The target is a carbonic anhydrase from the Parcubacteria group, possibly a single domain of the protein.

Target sequence: MDHNCSTLVLCCMDWRLSPPQANLDEVLLKNNIVEPSGFDRVIIGGGVKSLASAEKETDIAFVIRQLDIGDTLHHVKKMVLINHSDCGAYGGSASFKSVDAEHQFHFEELNKAAKLIRTKYPNIEVQSYVAHLELKDQKWSVYLINKLG

The starting design is a 94-residue minibinder: NEYKKYDKKLEKFIKLAQEIEKFKDEDIEKKLGKDELAYIYLFWAYTNLYYNAKDKKDEAKYKENAKSLYELMKKKFGEEFVKESESSYKGLNQ

This is the structural model for those sequences.
């Protein structure tokens, strides 16, 4: 029980997601997506990009080894996948025709990653979110978007 | 906020996709008319439902309906219109 937690979160390294800017962890806690007792973090530039559209097979293997730790050593029961708007690894918001297209693109990436994870870990619940970044009064805030029914 | 409108629109189309028992071109055309964005959102709804289906029957239904909708979109609006959805369509076969 000393090493166990229920949830692992895979998300991007983007500095806007953490204090002193936004606080993605607090948003996750407030929305009951993670437990107050704690959760695992796998933080990688591009979020799920290395699972969904990896440039190299070895990138996939490396990320899978991190998820294996959550599964086999921490016995997580849930994996939460989060991509964010204006992600530099995907070329930023300017590379999309609209906000809707950007959100759906990231959900497609999340869908591909989730399918891979569900195949490897059939007993783990997978949740996906897009973290939408918004600049207000020179400070970034984050809002979660969940489009899956 | 623009992103909040996306949330409402997609949720609306997910509900519509779930309510359709049997995919028929004429029923879809009656509901959506010539609203090109509505077709795209319904396609996105089917792909999202496919990837997140909890049983094989629903997975197969949403996959089949997504493919049928893509073909209807191609027939109705042409190949250039469906070009940006082609990657998602091909992904349904993986």

The site spans a helical stretch of the target from Val99 to Arg118, strand residues including His132 and Ile145, and nearby loops. The binder faces it mainly with helices 1 and 3. Every structure and outcome here is a model's prediction, and none is a laboratory measurement. Each variant is compared with its parent, the best design up to that point.

Problem: What does Y6F/W44F/N52A do to the starting design?

Solution: It brings a large predicted loss, and the binder can no longer be placed reliably. In the parent, Tyr6 and Trp44 both lie against the target's Asp100 and Gln104, while Asn52 hydrogen-bonds to the target's Asn111 and Arg118. A hydroxyl, some ring surface and an amide disappear together, so no single substitution can be blamed.

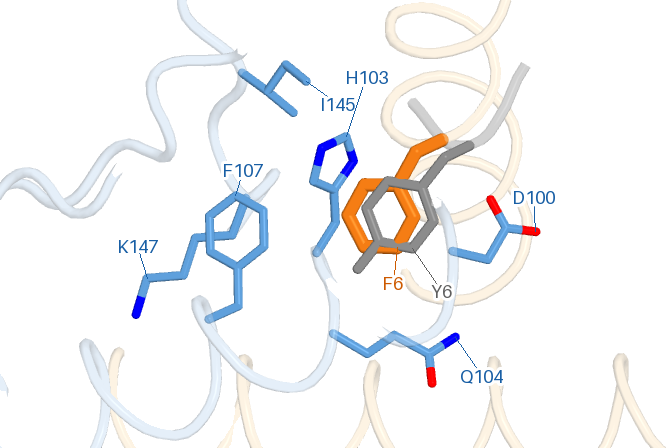
Y6F beside target Asp100, His103, Gln104 and Phe107, with the old side chain gray, the new one orange and target residues blue. Dashes in these pictures mark polar contacts in a single prediction; the description keeps to bonds found in a majority of the models.

Problem: How does E11K/L37K/W44F fare?

Solution: Computed binding goes down sharply, leaving no dependable pose. Binder Glu11 and Leu37 have no lasting contact with the target, whereas Trp44 covers its Asp100, Ala101 and Gln104. The smaller ring is the natural suspect, though the new lysines could act indirectly.

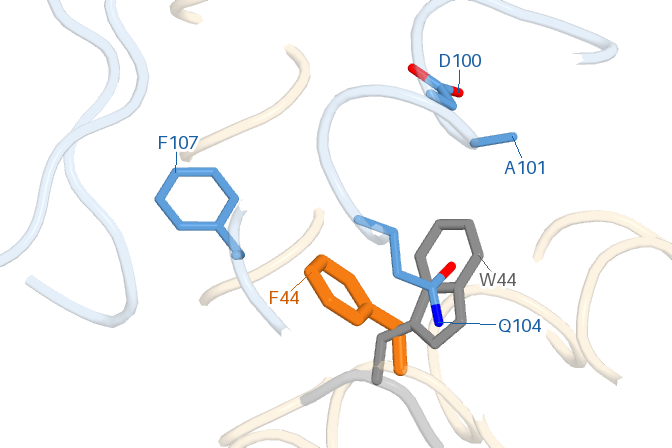
W44F with target Asp100, Ala101, Gln104 and Phe107.

Problem: What follows from D7A/K83E/E84D?

Solution: The variant outperforms the start in silico and becomes the parent. In binder helix 5, Glu84 only grazes the target's Lys97, but the shorter Asp84 forms a salt bridge with it. Ala7, like Asp7, just brushes the target's Ile145, and position 83 stays clear. The charge pair plausibly helps, though it is not tested separately.

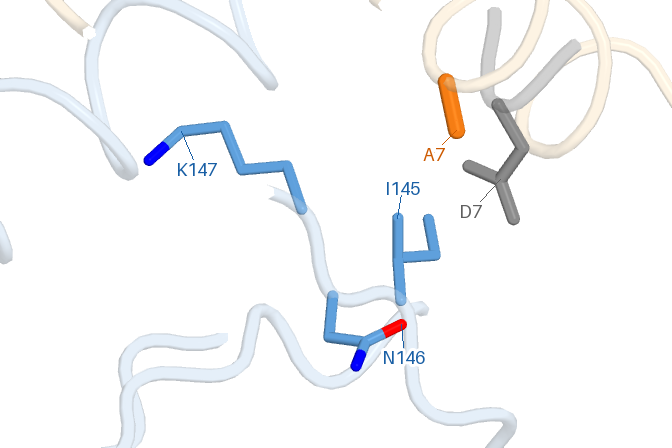
D7A with target Ile145, Asn146 and Lys147.

Problem: What happens with Y6F alone?

Solution: It is predicted to stabilize the complex and is carried forward. Binder Phe6 gives up tyrosine's hydrogen bond to target Gln104 but still nestles against Asp100, His103, Gln104 and Phe107. The binder's Leu10 also loses touch with target Lys147, and its Glu59 with target Lys115. The ring seems to matter more than the hydroxyl, although these contacts do not explain the gain.

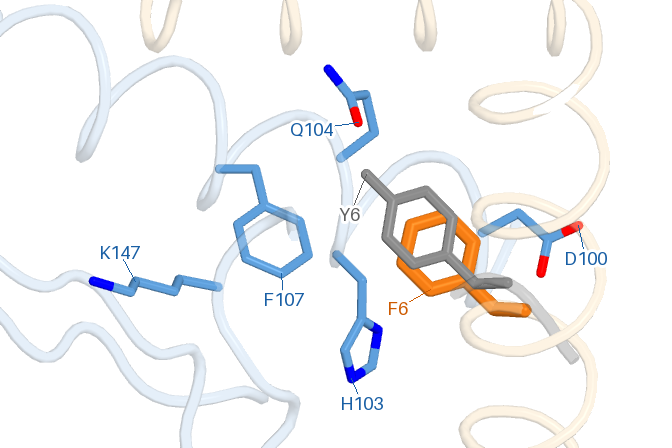
Y6F with target Asp100, His103, Gln104, Phe107 and Lys147.

Problem: What is the effect of Y3T/W44R/N52L?

Solution: The variant underperforms badly in silico, with no trustworthy placement. Binder Tyr3 rests on the target's strand residues His132, Tyr143 and Ile145, which threonine is probably too short to span. Arginine replaces the broad ring of Trp44 with a flexible, charged chain, and leucine cannot repeat the hydrogen bond from Asn52 to target Asn111. Any of these could contribute.

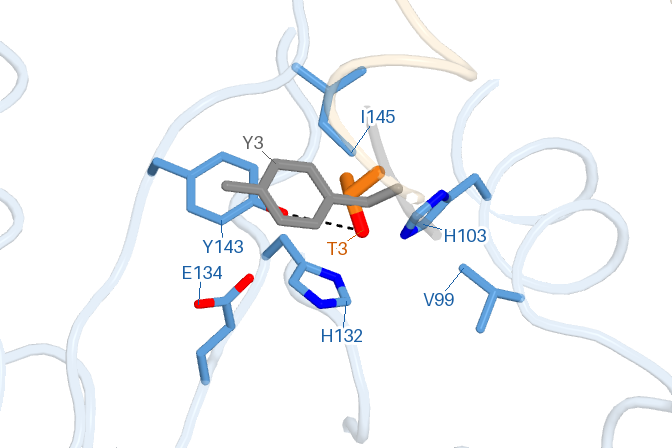
Y3T with target His103, His132, Tyr143 and Ile145.

Problem: Where does Y3H/F6L/S87R lead?

Solution: It is predicted to diminish binding. The binder moves: His3 only skims target Tyr143, Leu6 trades His103 and Phe107 for Leu148, and Arg87 reaches target Phe105. New polar contacts form, including binder Lys9 with target Asp100, but binder Asn48 and Tyr50 lose their hydrogen bonds to Asn111 and Lys115. The new contacts apparently fail to repay what is lost.

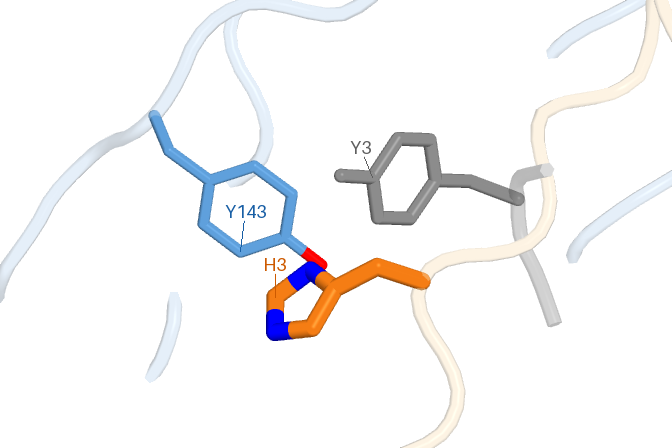
Y3H near target Tyr143, with the old binder laid onto the new pose.

Problem: What does W44F do by itself?

Solution: Computed binding falls steeply, and the model finds no convincing arrangement. Phenylalanine is still aromatic, but probably cannot cover target Asp100, Ala101 and Gln104 as tryptophan's double ring does. This substitution could account for both earlier losses that include it.

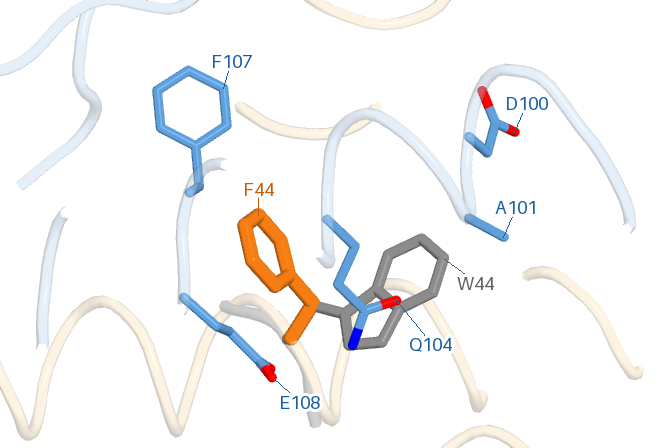
W44F with target Asp100, Ala101, Gln104, Phe107 and Glu108.

Problem: How does the complex respond to L10G/Y41I/N52D?

Solution: The result is a large predicted loss. Binder Asp52 exchanges a hydrogen bond to target Asn111 for salt bridges with Arg118 and Lys147. However, Ile41 lacks tyrosine's hydrogen bond to target Asp100, and binder Phe6 comes away from Gln104 and Phe107. Glycine at position 10, where leucine lightly touches the target, may also loosen helix 1. The added salt bridges do not rescue this combination.

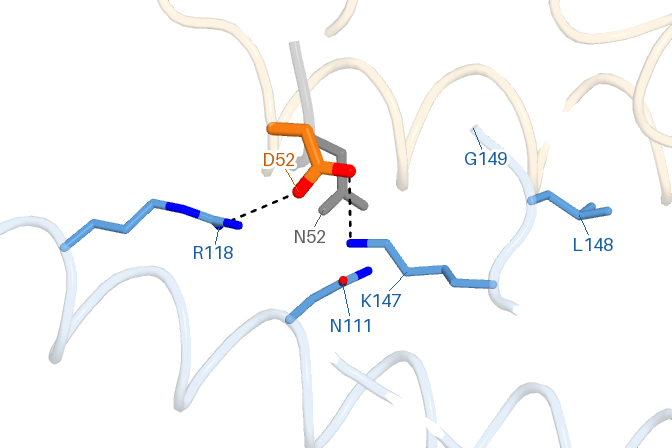
N52D with target Asn111, Arg118 and Lys147.

Problem: What comes of E2Q/Y3M/D84S?

Solution: It underperforms the parent in silico, and the binder sits differently. Gln2 loses glutamate's contact with target Val99, Met3 keeps only Ile145 of tyrosine's strand partners, and neutral Ser84 gives up the salt bridge to Lys97. Binder Glu59 regains target Lys115, which seems too little compensation.

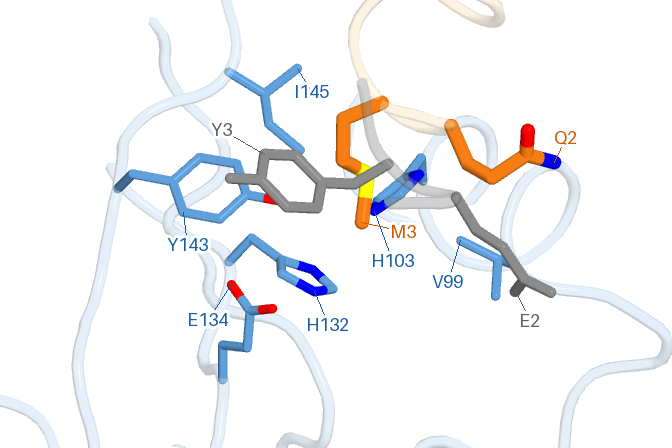
Y3M and E2Q with target Val99, His132, Tyr143 and Ile145.

Problem: What about Y41F/Y50F/S87A?

Solution: Computed binding goes down. Each substitution removes a hydroxyl. Binder Phe41 still leans on target Asp100 without hydrogen-bonding to it, Phe50 loses the bond to Lys115, and Ala87 drops serine's faint contact with Glu108. Binder Glu59 again pairs with Lys115. At least one hydroxyl probably helps, but this variant cannot say which.

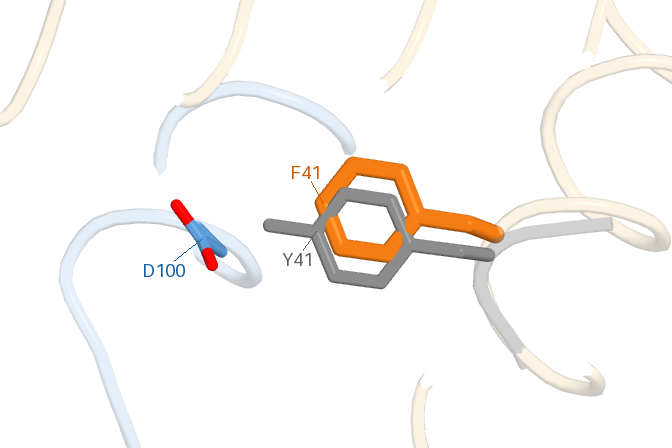
Y41F with target Asp100.

Problem: How does F6L perform alone?

Solution: It is predicted to destabilize the complex severely, and no clear binding mode remains. Leucine is hydrophobic but lacks the flat ring that binder Phe6 sets against target His103 and Phe107, so shape likely matters here. The contacts do not explain why the earlier variant containing F6L loses less.

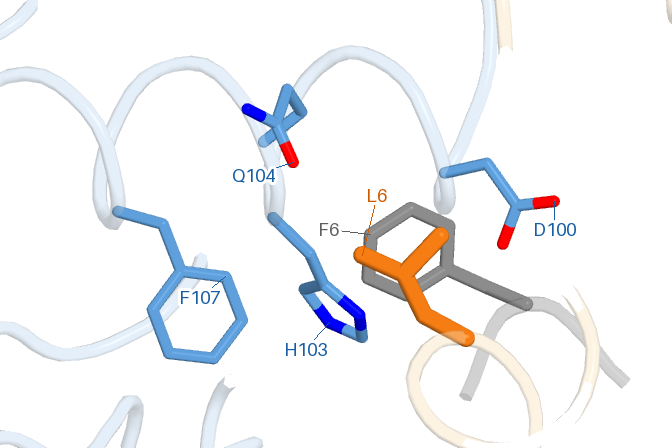
F6L with target Asp100, His103, Gln104 and Phe107.

Problem: What does Y51H change?

Solution: The predicted loss is large, and the binder's position becomes uncertain. In binder helix 3, Tyr51 lies along target Asn111 and Lys115. Histidine's smaller, more polar ring may cover these side chains poorly.

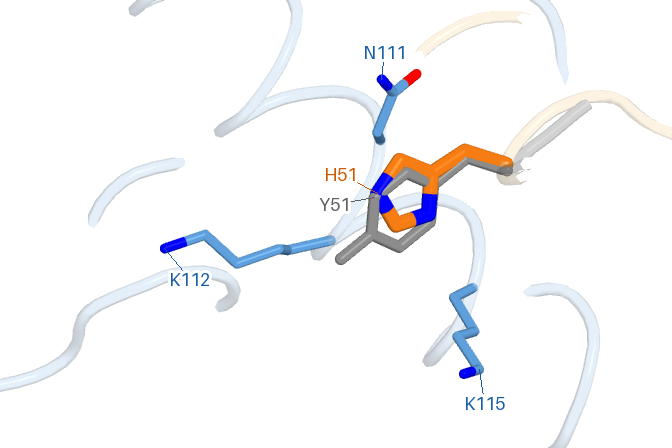
Y51H with target Asn111, Lys112 and Lys115, the variant laid onto the parent's pose.

Problem: How does L10V/Y50F/D84I compare with the parent?

Solution: It underperforms by a wide margin in silico and yields no credible complex. Phe50 and Ile84 cannot make the binder's hydrogen bond to target Lys115 or its salt bridge to Lys97. Valine also suits a helix less well than Leu10. Their separate effects are unknown.

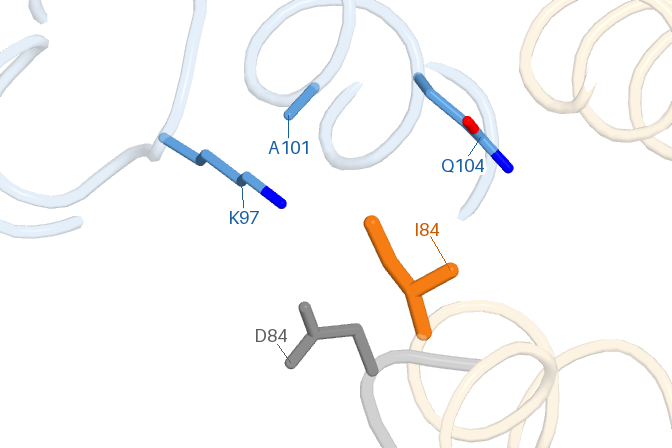
D84I with target Lys97, Ala101 and Gln104.

Problem: What results from F6N/I14H/N48Y?

Solution: The variant is predicted to diminish binding greatly, with no settled pose. Asparagine removes the binder's ring at position 6, and histidine replaces Ile14 beside target Leu148. A bulky tyrosine takes the place of Asn48, which hydrogen-bonds to target Gln104 and Asn111. Given F6L, the missing ring might be enough.

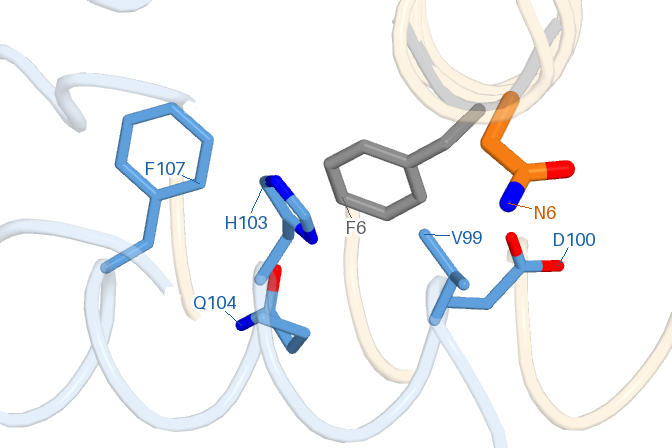
F6N with target Asp100, His103, Gln104 and Phe107, the variant laid onto the parent's pose.

Problem: What happens with E2G/L49T/N52H?

Solution: Computed binding drops heavily, and the docking is unreliable. Glycine leaves no side chain to meet target Val99, and histidine may not reproduce the bond from binder Asn52 to target Asn111. Binder Leu49 makes no regular target contact, but threonine could unsettle helix 3. The cause remains unresolved.

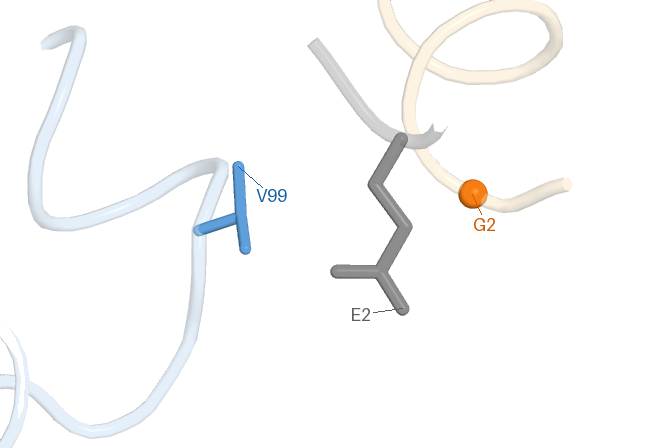
E2G with target Val99, the variant laid onto the parent's pose.

Problem: What is the outcome of Y51L?

Solution: It is predicted to destabilize the complex strongly, again without a dependable placement. With both leucine and histidine falling short, binder position 51 seems to need tyrosine's reach and broad ring against target Asn111 and Lys115.

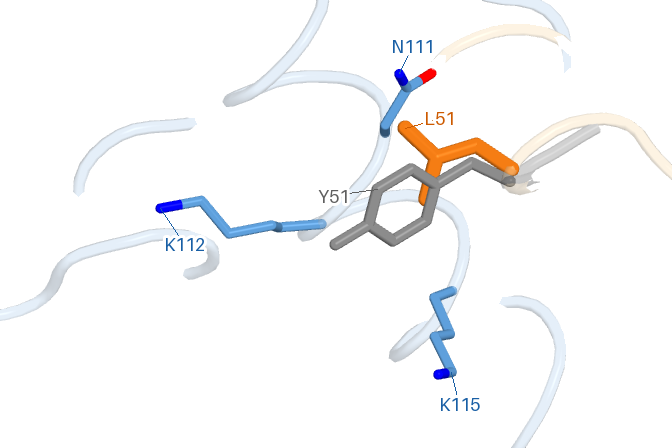
Y51L with target Asn111, Lys112 and Lys115, the variant laid onto the parent's pose.

Problem: What does E11K/I14T/I40L do?

Solution: It is predicted to boost binding and becomes the parent. None of the new side chains touches the target consistently, and Thr14 gives up isoleucine's contact with target Leu148. Elsewhere, binder Leu10 settles against target Phe107, while Tyr50 loses its bond to Lys115. A subtle repacking of the binder may be responsible, but no individual substitution can be credited.

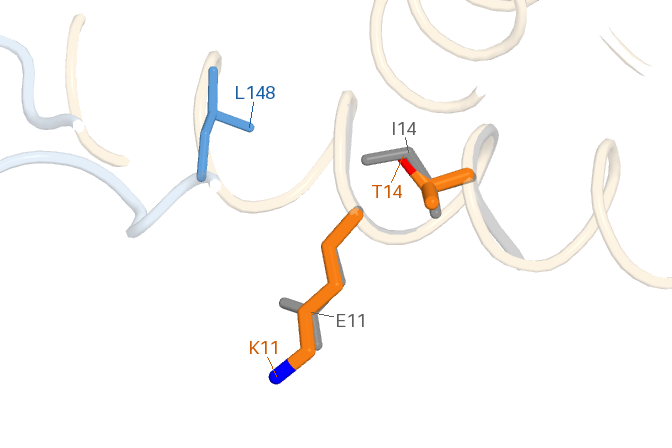
I14T and E11K with target Leu148.

This last variant is the best overall. It carries Y6F/D7A/E11K/I14T/I40L/K83E/E84D, far outperforms the start in silico and has a confidently predicted interface.

Final sequence: NEYKKFAKKLKKFTKLAQEIEKFKDEDIEKKLGKDELAYLYLFWAYTNLYYNAKDKKDEAKYKENAKSLYELMKKKFGEEFVEDSESSYKGLNQ

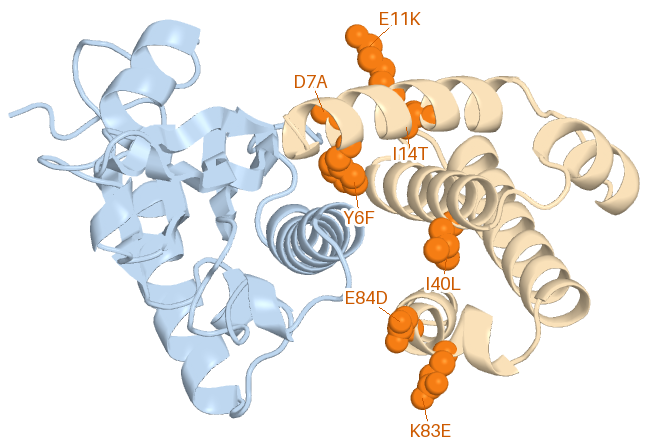
The whole final complex, with the target pale blue, the binder pale orange and side chains that differ from the start as orange spheres.

For this target, the predictions favor large aromatic side chains along its helical face. The firmest evidence comes from single substitutions in the binder: phenylalanine at 6 against target His103 and Phe107, tryptophan at 44 over Asp100 and Gln104, and tyrosine at 51 along Asn111 and Lys115. Binder Tyr3 on the target's strands also appears useful, though it is only changed in combinations.

With the same caution, the predictions favor keeping the binder's polar partners: Tyr41 for target Asp100, Asn48 for Gln104 and Asn111, Asn52 for Asn111 and Arg118, and Asp84 for Lys97. The binder's bond from Tyr50 and its contact from Ile14 appear dispensable. Avoid shrinking the key rings or swapping them for leucine, and do not expect extra salt bridges to make up for lost aromatic packing.